# Minibinder design against a NIPSNAP family protein

The target is a NIPSNAP family protein from Actinomycetes.

Target sequence: MITCVVEYVIDPSKIDAFERFGRRWMELVDLHGGTHHGYFLPAEGASDKALALFSFPSLAAYEEYRGLFGTDPGFIEADRIRDESGCVLRHERTFMRPMLPVRPEQ

Starting binder sequence: DFDAEELTDEELESYAIGLGFAVELFEQGRIDRLLAPADGIPYSDYDTARRHYDEVIAVARRRAQ

Folding the sequences together gives this model.
Amino acid sequence: MITCVVEYVIDPSKIDAFERFGRRWMELVDLHGGTHHGYFLPAEGASDKALALFSFPSLAAYEEYRGLFGTDPGFIEADRIRDESGCVLRHERTFMRPMLPVRPEQ
Amino acid sequence: DFDAEELTDEELESYAIGLGFAVELFEQGRIDRLLAPADGIPYSDYDTARRHYDEVIAVARRRAQ
């Protein structure tokens, strides 16, 4: 199991577009072999930071999912929401192994 | 309508990741809202996230025995 943490810097005036982008992206991750854990939106007024977390069984599975970005109509639509609105100013991805309080039987 | 007992072991791990992070951020005051998947666990507020996290962890602990 590998978890991708995406740190976003957003334009706070474009939060509605960011939410539309995030909701669409959550659907796409689930459709294509991942599990999205949600978008974490800033609590205080002028904060421009958001987080997203999603997981894949392996880096290989993540790489297969990444291969869809230029060709899958859903990802192209989600990219258009982001790009036309300008809601995301920058982002950074970090891949981590989760460590949980307890692990279910495998 | 949420029932952690119906989750697979993989689903429990995934929900534990998301819910654990959400609970921590809510308690630190860093978020007041979470966008969760429409068909996923409804945890858009702290009380819901806390309750569902505790349920997921309790089931995971029983299955790990």
């Amino acid at each position: 199991m590998i978890t991708c943490v995406v740190e976003y810097v957003i334009d706070p005036s474009k939060i509605d577009a960011f939410e539309r982008f995030g909701r669409r992206w959550m659907e796409l991750v689930d459709l294509h072999g991942g599990t999205h854990h949600g978008y974490f939106l800033p609590a205080e007024g002028a904060s421009d930071k958001a987080l997203a977390l999603f997981s894949f069984p392996s880096l290989a599975a993540y790489e297969e999912y990444r291969g869809l970005f230029g060709t899958d109509p859903g990802f192209i639509e989600a990219d258009r929401i982001r790009d036309e609105s300008g809601c995301v100013l920058r982002h950074e991805r970090t891949f981590m192994r989760p460590m949980l309080p307890v692990r279910p039987e495998q | 309508d949420f029932d952690a007992e119906e989750l697979t072991d993989e689903e429990l791990e995934s929900y534990a990741i998301g819910l654990g992070f959400a609970v921590e951020l809510f308690e630190q005051g860093r978020i007041d809202r979470l966008l969760a998947p429409a068909d996923g666990i409804p945890y858009s507020d702290y009380d819901t996230a806390r309750r569902h996290y505790d349920e997921v962890i309790a089931v995971a602990r029983r299955r790990a025995q």

All structures and outcomes here are computed predictions, and none has been confirmed by experiment.

## The binder's strand and flanking helices

The first design mutates the binder with E13L, R33M and L34Y, and what these produce is weaker predicted binding than the starting design, which serves as the reference. They remove a charge from the first helix and another from the strand, and add an aromatic ring to the strand. Neither design has a reliably modelled position on the target, so contacts cannot explain the difference.

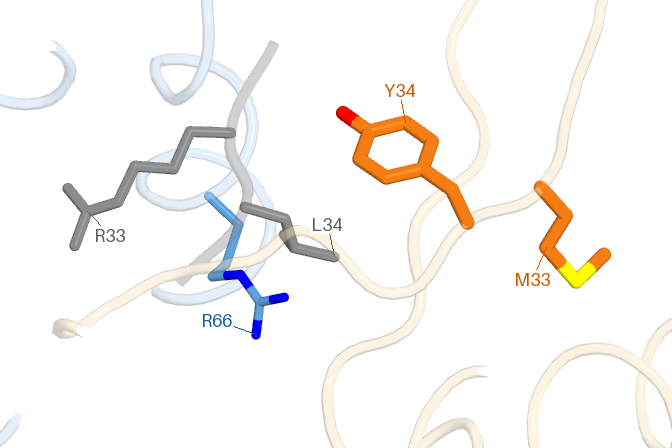
Binder mutations L34Y and R33M near target R66, with the old binder superposed on the new pose, old side chains in gray, new ones in orange and target residues in blue. Throughout, dashed lines are the polar contacts of just the one model drawn; the text goes by what most predictions agree on, which may be fewer bonds.

Relative to the reference, R30Y, A60M and R61N make the predicted interaction weaker. The binder loses one arginine from the loop before its strand and one from its second helix, where a methionine also replaces a small alanine. Its placement on the target stays uncertain.

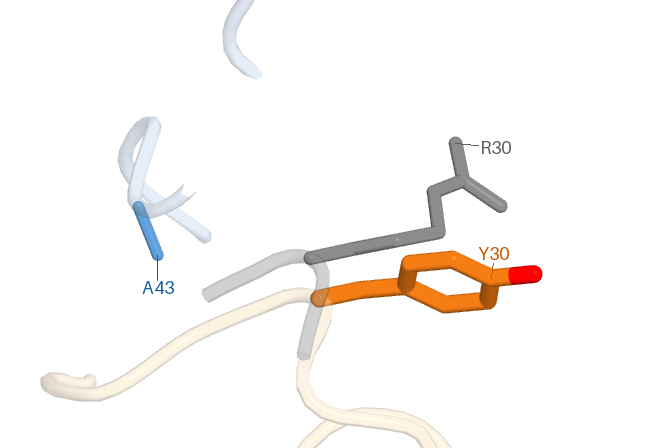
Binder mutation R30Y beside target A43.

With S14D, R30S and L35Y, modelled binding appears diminished. The first helix gains an acid, the loop loses its arginine, and a strand leucine becomes a bulkier tyrosine. Again there is no dependable complex from which to read a cause.

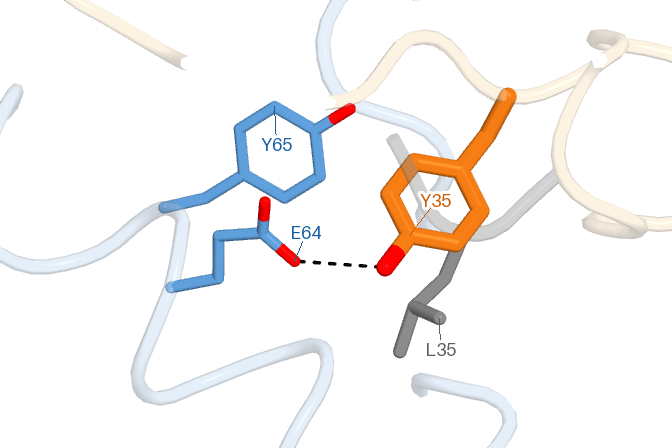
Binder mutation L35Y near target E64 and Y65, with the old binder superposed on the new pose.

The combination of E13S, F21Y and R61K produces weaker predicted binding. These are fairly mild helix changes, including a hydroxyl added to the ring of binder F21, and they leave the binder without a clear docking site.

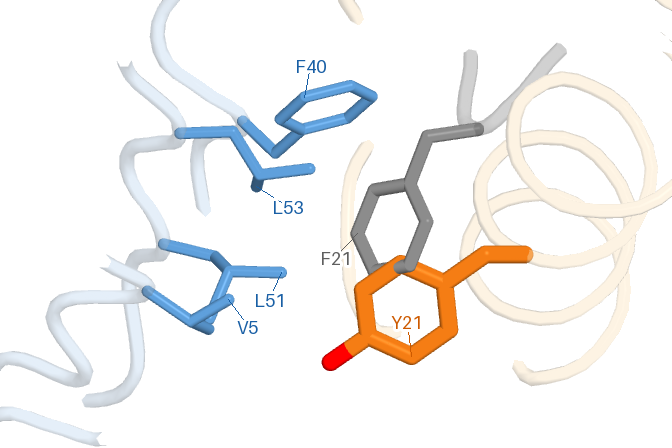
Binder mutation F21Y with target V5, F40, L51 and L53.

Compared with the reference, E13P and Y43D weaken the computed interaction. Proline can disrupt the first helix, and aspartate replaces a loop aromatic with a small charged group. With the pose still unresolved, either could be responsible, and the starting design remains the reference.

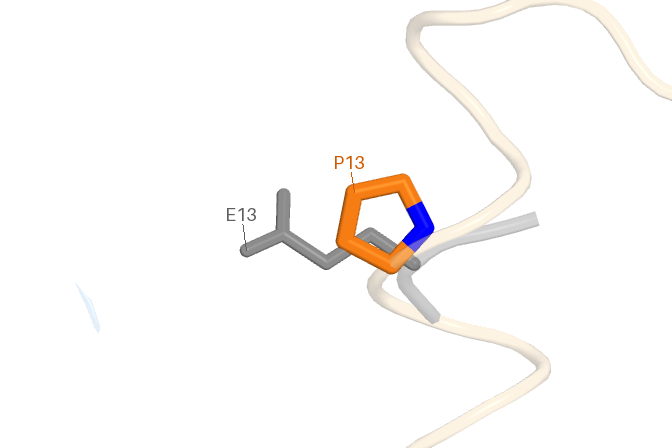
Binder mutation E13P, with the old binder superposed on the new pose and no target residue close enough to draw.

In the presence of E6D and L34F, predicted binding appears greatly enhanced. The binder now takes up a well-defined position. On its strand, F34 lies against target G38 and F40, while D6, in a loop near the N-terminus, makes no lasting contact. A glycine leaves room for a flat ring to approach the target's backbone, and the nearby phenylalanine offers a hydrophobic partner.

This makes L34F the likelier cause, although the two mutations are not tested separately. The earlier tyrosine at this position gave no such pose, but it carried a hydroxyl and came with different mutations. The design with E6D and L34F becomes the reference.

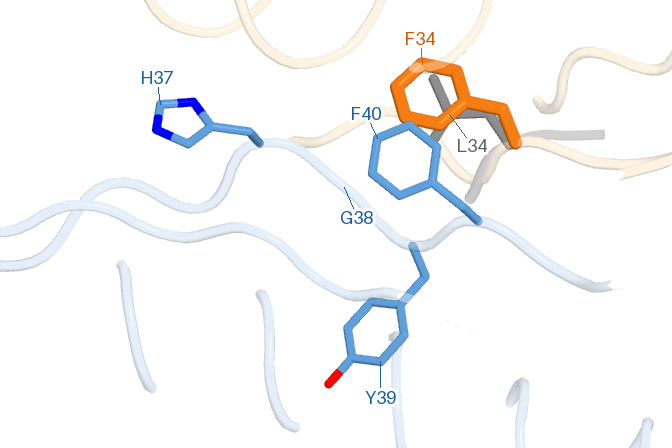
Binder mutation L34F with target H37, G38, Y39 and F40.

## Contacts along target H36 to L41

What I17N, R33M and A60I produce is much weaker predicted binding. Binder R33, on the strand, forms a salt bridge with target E19. Methionine cannot, though it keeps the backbone hydrogen bond and packing with target L41. In the first helix, binder N17 still meets target H37 and L100, but with a polar amide where isoleucine offered a greasy surface.

In the second helix, binder I60 presses more closely on target V102, while binder R61 loses its contact there. The lost charge pair and the more polar helix face are both plausible costs.

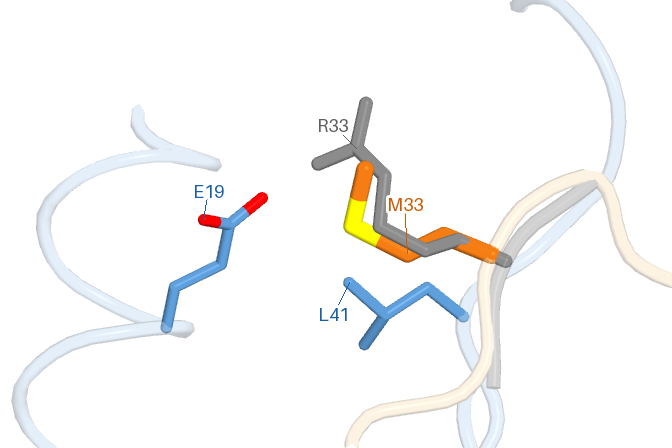
Binder mutation R33M with target E19 and L41.

Relative to the reference, L25N and Y53M make the modelled interaction far weaker. Binder L25, in the first helix, rests on target F40, whereas binder Y53, in the second, only grazes target P101. After the mutations the binder has no reliable pose. Asparagine is a poor substitute for leucine against an aromatic ring, so L25N is the more obvious suspect, though Y53M could also disturb the binder's fold.

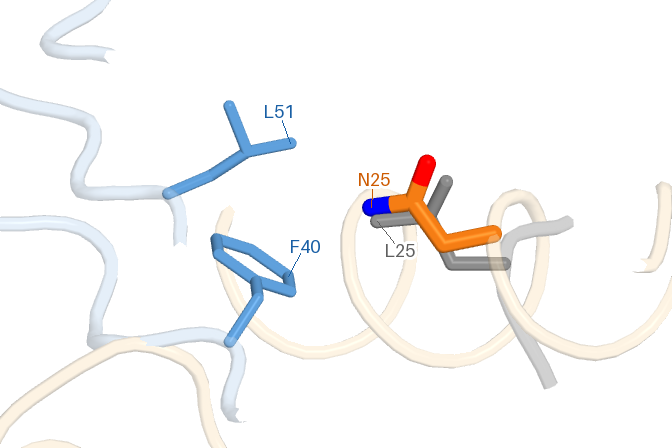
Binder mutation L25N near target F40 and L51, with the variant superposed on the earlier design's pose.

With P37H alone, predicted binding appears sharply diminished. Binder P37 sits in the loop just after the strand and nestles against target H36 and H37. With histidine there, the whole pose becomes uncertain. Proline is compact and restricts the backbone, so it probably both fits this spot and holds the loop in shape.

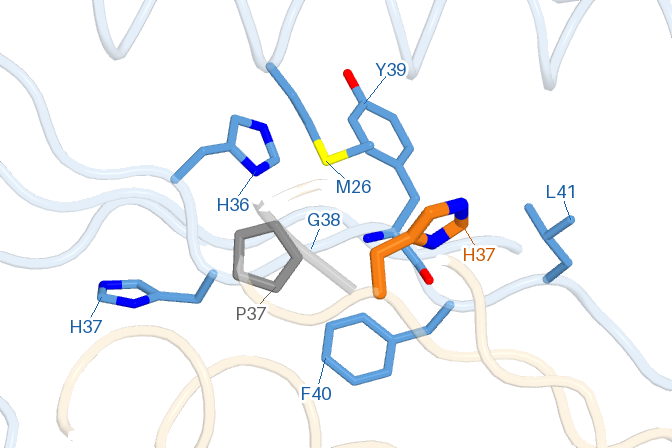
Binder mutation P37H near target M26, H36 and H37, with the variant superposed on the earlier design's pose.

## The second helix and the edges of the interface

The mutation I57L produces tighter predicted binding. Binder I57, in the second helix, packs against target P101, which the leucine only brushes. The hydrogen bond from binder D32 to the backbone of target E44 also disappears, as does the contact of binder R61 with target V102.

These losses do not explain the gain. Leucine generally suits a helix better than isoleucine, so the benefit may lie within the binder. I57L is carried into the reference.

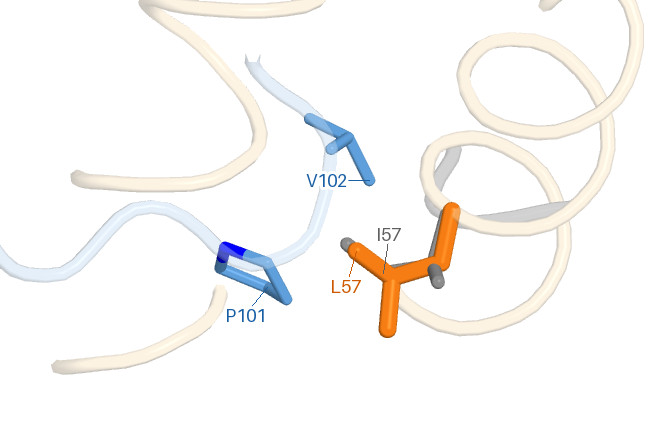
Binder mutation I57L with target P101 and V102.

Against this reference, F21L, D32A and S44Y make the predicted interaction stronger. In the first helix, binder L21 covers target F40 and L53 as the phenylalanine did. On the strand, binder A32 keeps the backbone hydrogen bond to target L41 and the contact with target A43, while shedding a negative charge near target E44. Binder position 44, in a loop, has no persistent contact as either serine or tyrosine.

Its neighbor, binder Y43, now packs against and hydrogen bonds to target E19. Two other hydrogen bonds go, from binder S14 to the backbone of target H36 and from the backbone of binder G40 to target R23. The gain cannot be assigned to one mutation, and all three join the reference.

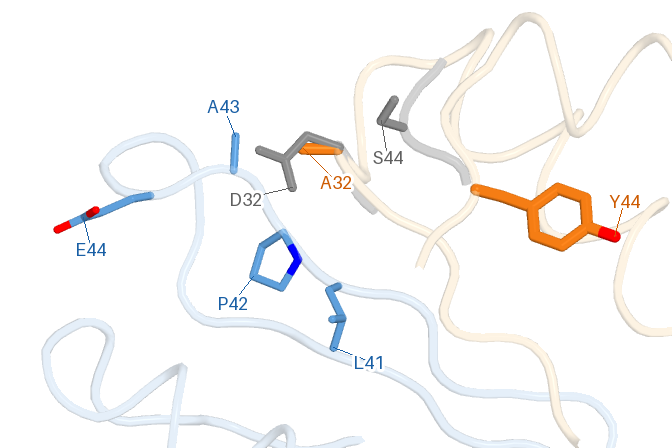
Binder mutations D32A and S44Y with target L41, P42, A43 and E44.

## Side chains of the strand and first helix

In the presence of S14G and F34L, computed binding appears greatly diminished. Binder S14, in the first helix, hydrogen bonds to target H37 through both backbone and side chain, and glycine keeps only the backbone bond. Binder L34 still reaches target G38 and F40, but without the broad face of a ring, and binder P37 loses its contact with target H37. The result fits a preference for phenylalanine at binder position 34, although glycine may also loosen the helix.

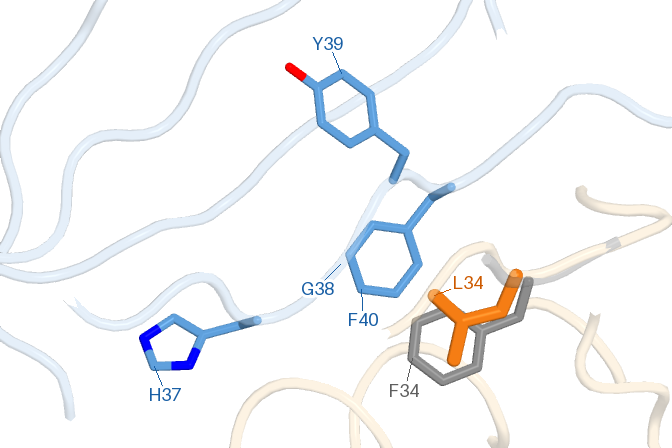
Binder mutation F34L with target H37, G38, Y39 and F40.

What L21N and R33F produce is much weaker predicted binding. Binder L21 spans target F40 and L53, but asparagine reaches only F40 and brings a polar group into a hydrophobic patch. Binder F33 retains the arginine's backbone bond and packing with target L41. The visible loss is therefore at binder position 21, though the swap of arginine for a ring may contribute.

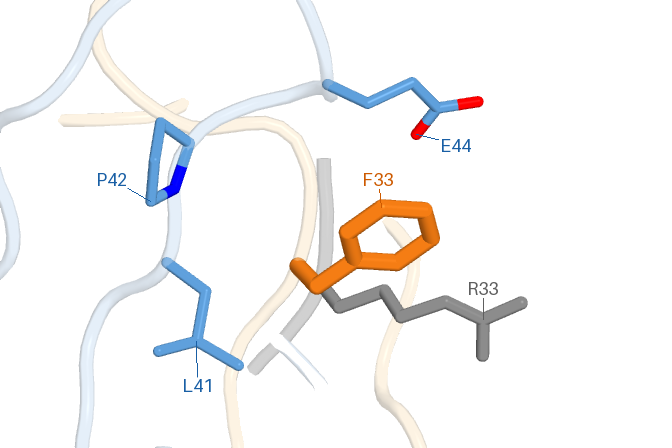
Binder mutation R33F with target L41, P42 and E44.

Relative to the reference, G18N, L35A and P37N leave the modelled interaction far weaker. Binder G18, in the first helix, lightly touches target H37 and F40 and may have little room for a side chain. Binder L35 packs against target R23 and Y39, pairing with Y39 through the backbone, and binder P37 contacts target M26, H36 and H37. The variant has no dependable pose. Crowding, lost hydrophobic surface and a more flexible loop could each play a part.

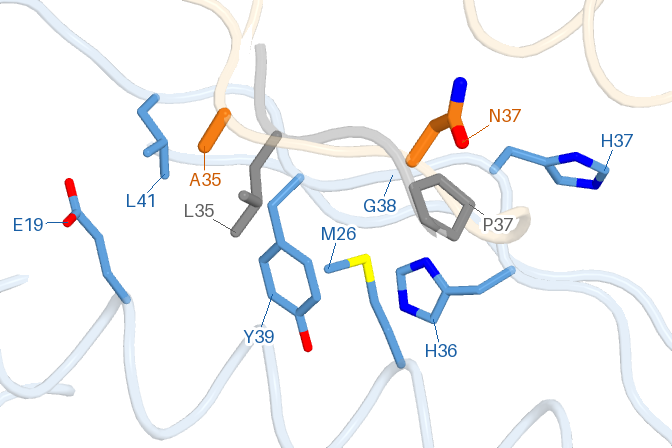
Binder mutations L35A and P37N near target M26, H36, H37 and Y39, with the variant superposed on the earlier design's pose.

## Around target P101, T35 and E19

With Q28E and A60I, predicted binding appears diminished. Binder position 28, in the first helix, makes no sustained contact before or after. Binder A60 has none either, and isoleucine adds only a glancing touch on target P101. The contacts do not account for the decline.

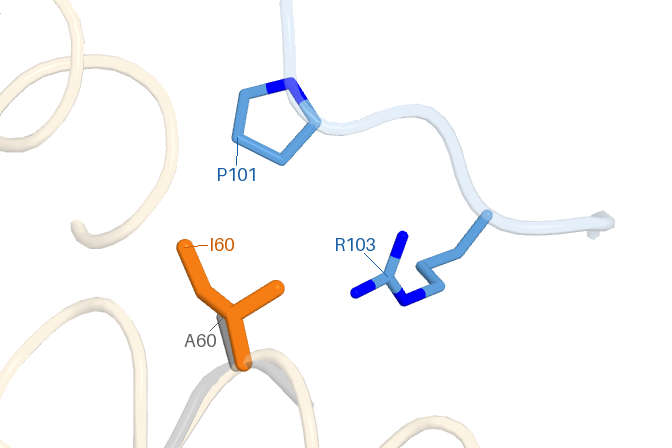
Binder mutation A60I near target P101 and R103, with the old binder superposed on the new pose.

The mutation S14K produces essentially unaltered predicted binding. Lysine keeps the backbone hydrogen bond to target H37, gives up the serine's side-chain bond, and lies against target T35. Binder Y43 also loses its contacts with target E19. Either the new packing offsets these losses or the lost contacts matter little. The reference keeps its serine.

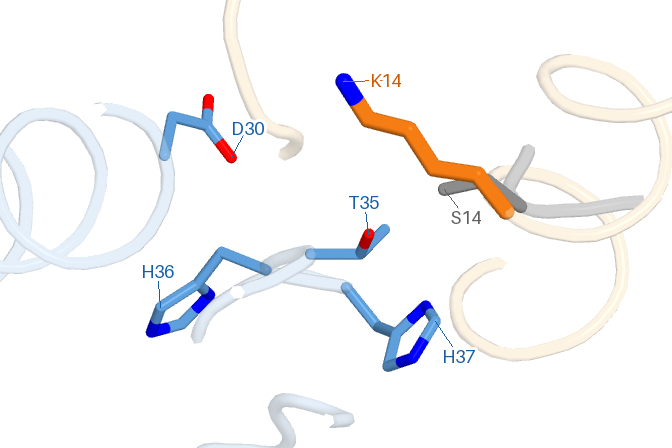
Binder mutation S14K with target D30, T35, H36 and H37.

Compared with the reference, R33Q makes the computed interaction weaker. Glutamine preserves the backbone bond and packing with target L41. Binder S14 regains its bond to the backbone of target H36, while binder Y43 leaves target E19, a loss that S14K tolerated.

The contacts therefore give no clear cause. Binder R33 has no salt bridge in the present reference, but its charge may still help near the acidic target E19. That would fit the designs with methionine and phenylalanine here as well.

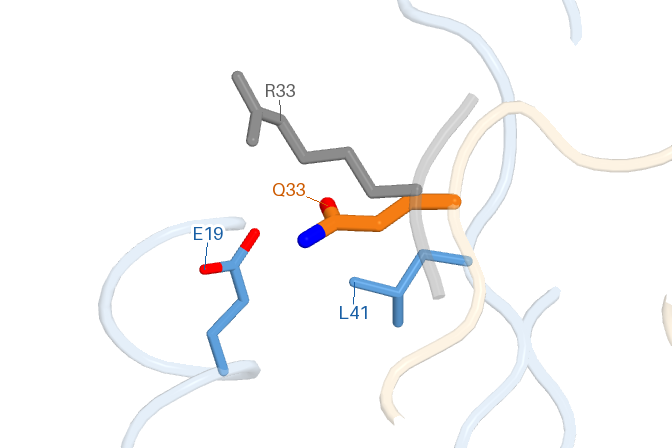
Binder mutation R33Q with target E19 and L41.

In the presence of L25F and L35Y, predicted binding appears greatly diminished. Both larger side chains touch more of the target. Binder F25 adds target L51 to its contact with target F40. Binder Y35 keeps the leucine's contacts with target R23 and Y39, reaches target E19 and L41, and hydrogen bonds to E19. Binder F34 also picks up target H37.

Meanwhile, binder P37 loses target H37 and binder Y43 loses target E19. The rings may be wedging into spaces that leucine already fills well, displacing their neighbors.

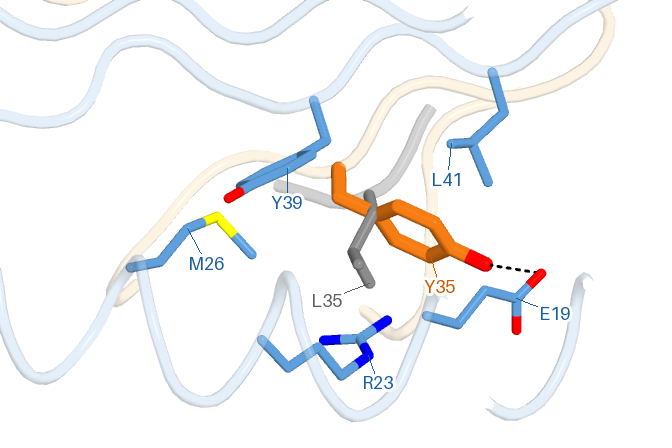
Binder mutation L35Y with target E19, R23, M26, Y39 and L41.

## The binder and its site

The best design overall carries E6D, F21L, D32A, L34F, S44Y and I57L. It has a confidently modelled interface and is predicted to bind far better than the starting design.

Final binder sequence: DFDAEDLTDEELESYAIGLGLAVELFEQGRIARFLAPADGIPYYDYDTARRHYDEVLAVARRRAQ

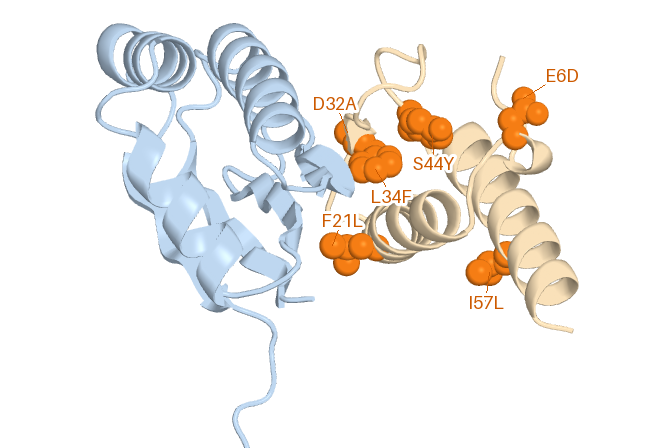
The whole final complex, with the target in pale blue, the binder in pale orange and side chains that differ from the start as orange spheres.

The predictions favor a binder strand that pairs with the target's strand, through backbone hydrogen bonds from binder A32 and R33 to target L41 and from binder L35 to target Y39. On that strand they favor arginine at position 33, phenylalanine at 34 over target G38 and F40, and leucine at 35. The proline at binder position 37, against target M26, H36 and H37, has some of the clearest support, since replacing it alone with histidine undoes the pose.

Around target F40, the models favor a hydrophobic face made of binder L21, A22, L25 and I31, with binder I17 against target H37. Toward the edges, binder position 14 accepts serine or lysine, leucine is preferred to isoleucine at binder position 57, and the contact between binder Y43 and target E19 seems dispensable.

The predictions argue against polar residues at binder positions 17, 21 and 25, removing the charge at 33, and enlarging 25 and 35 together. Apart from the charge, these warnings rest on combined mutations. On this target, additional contacts do not by themselves bring tighter predicted binding.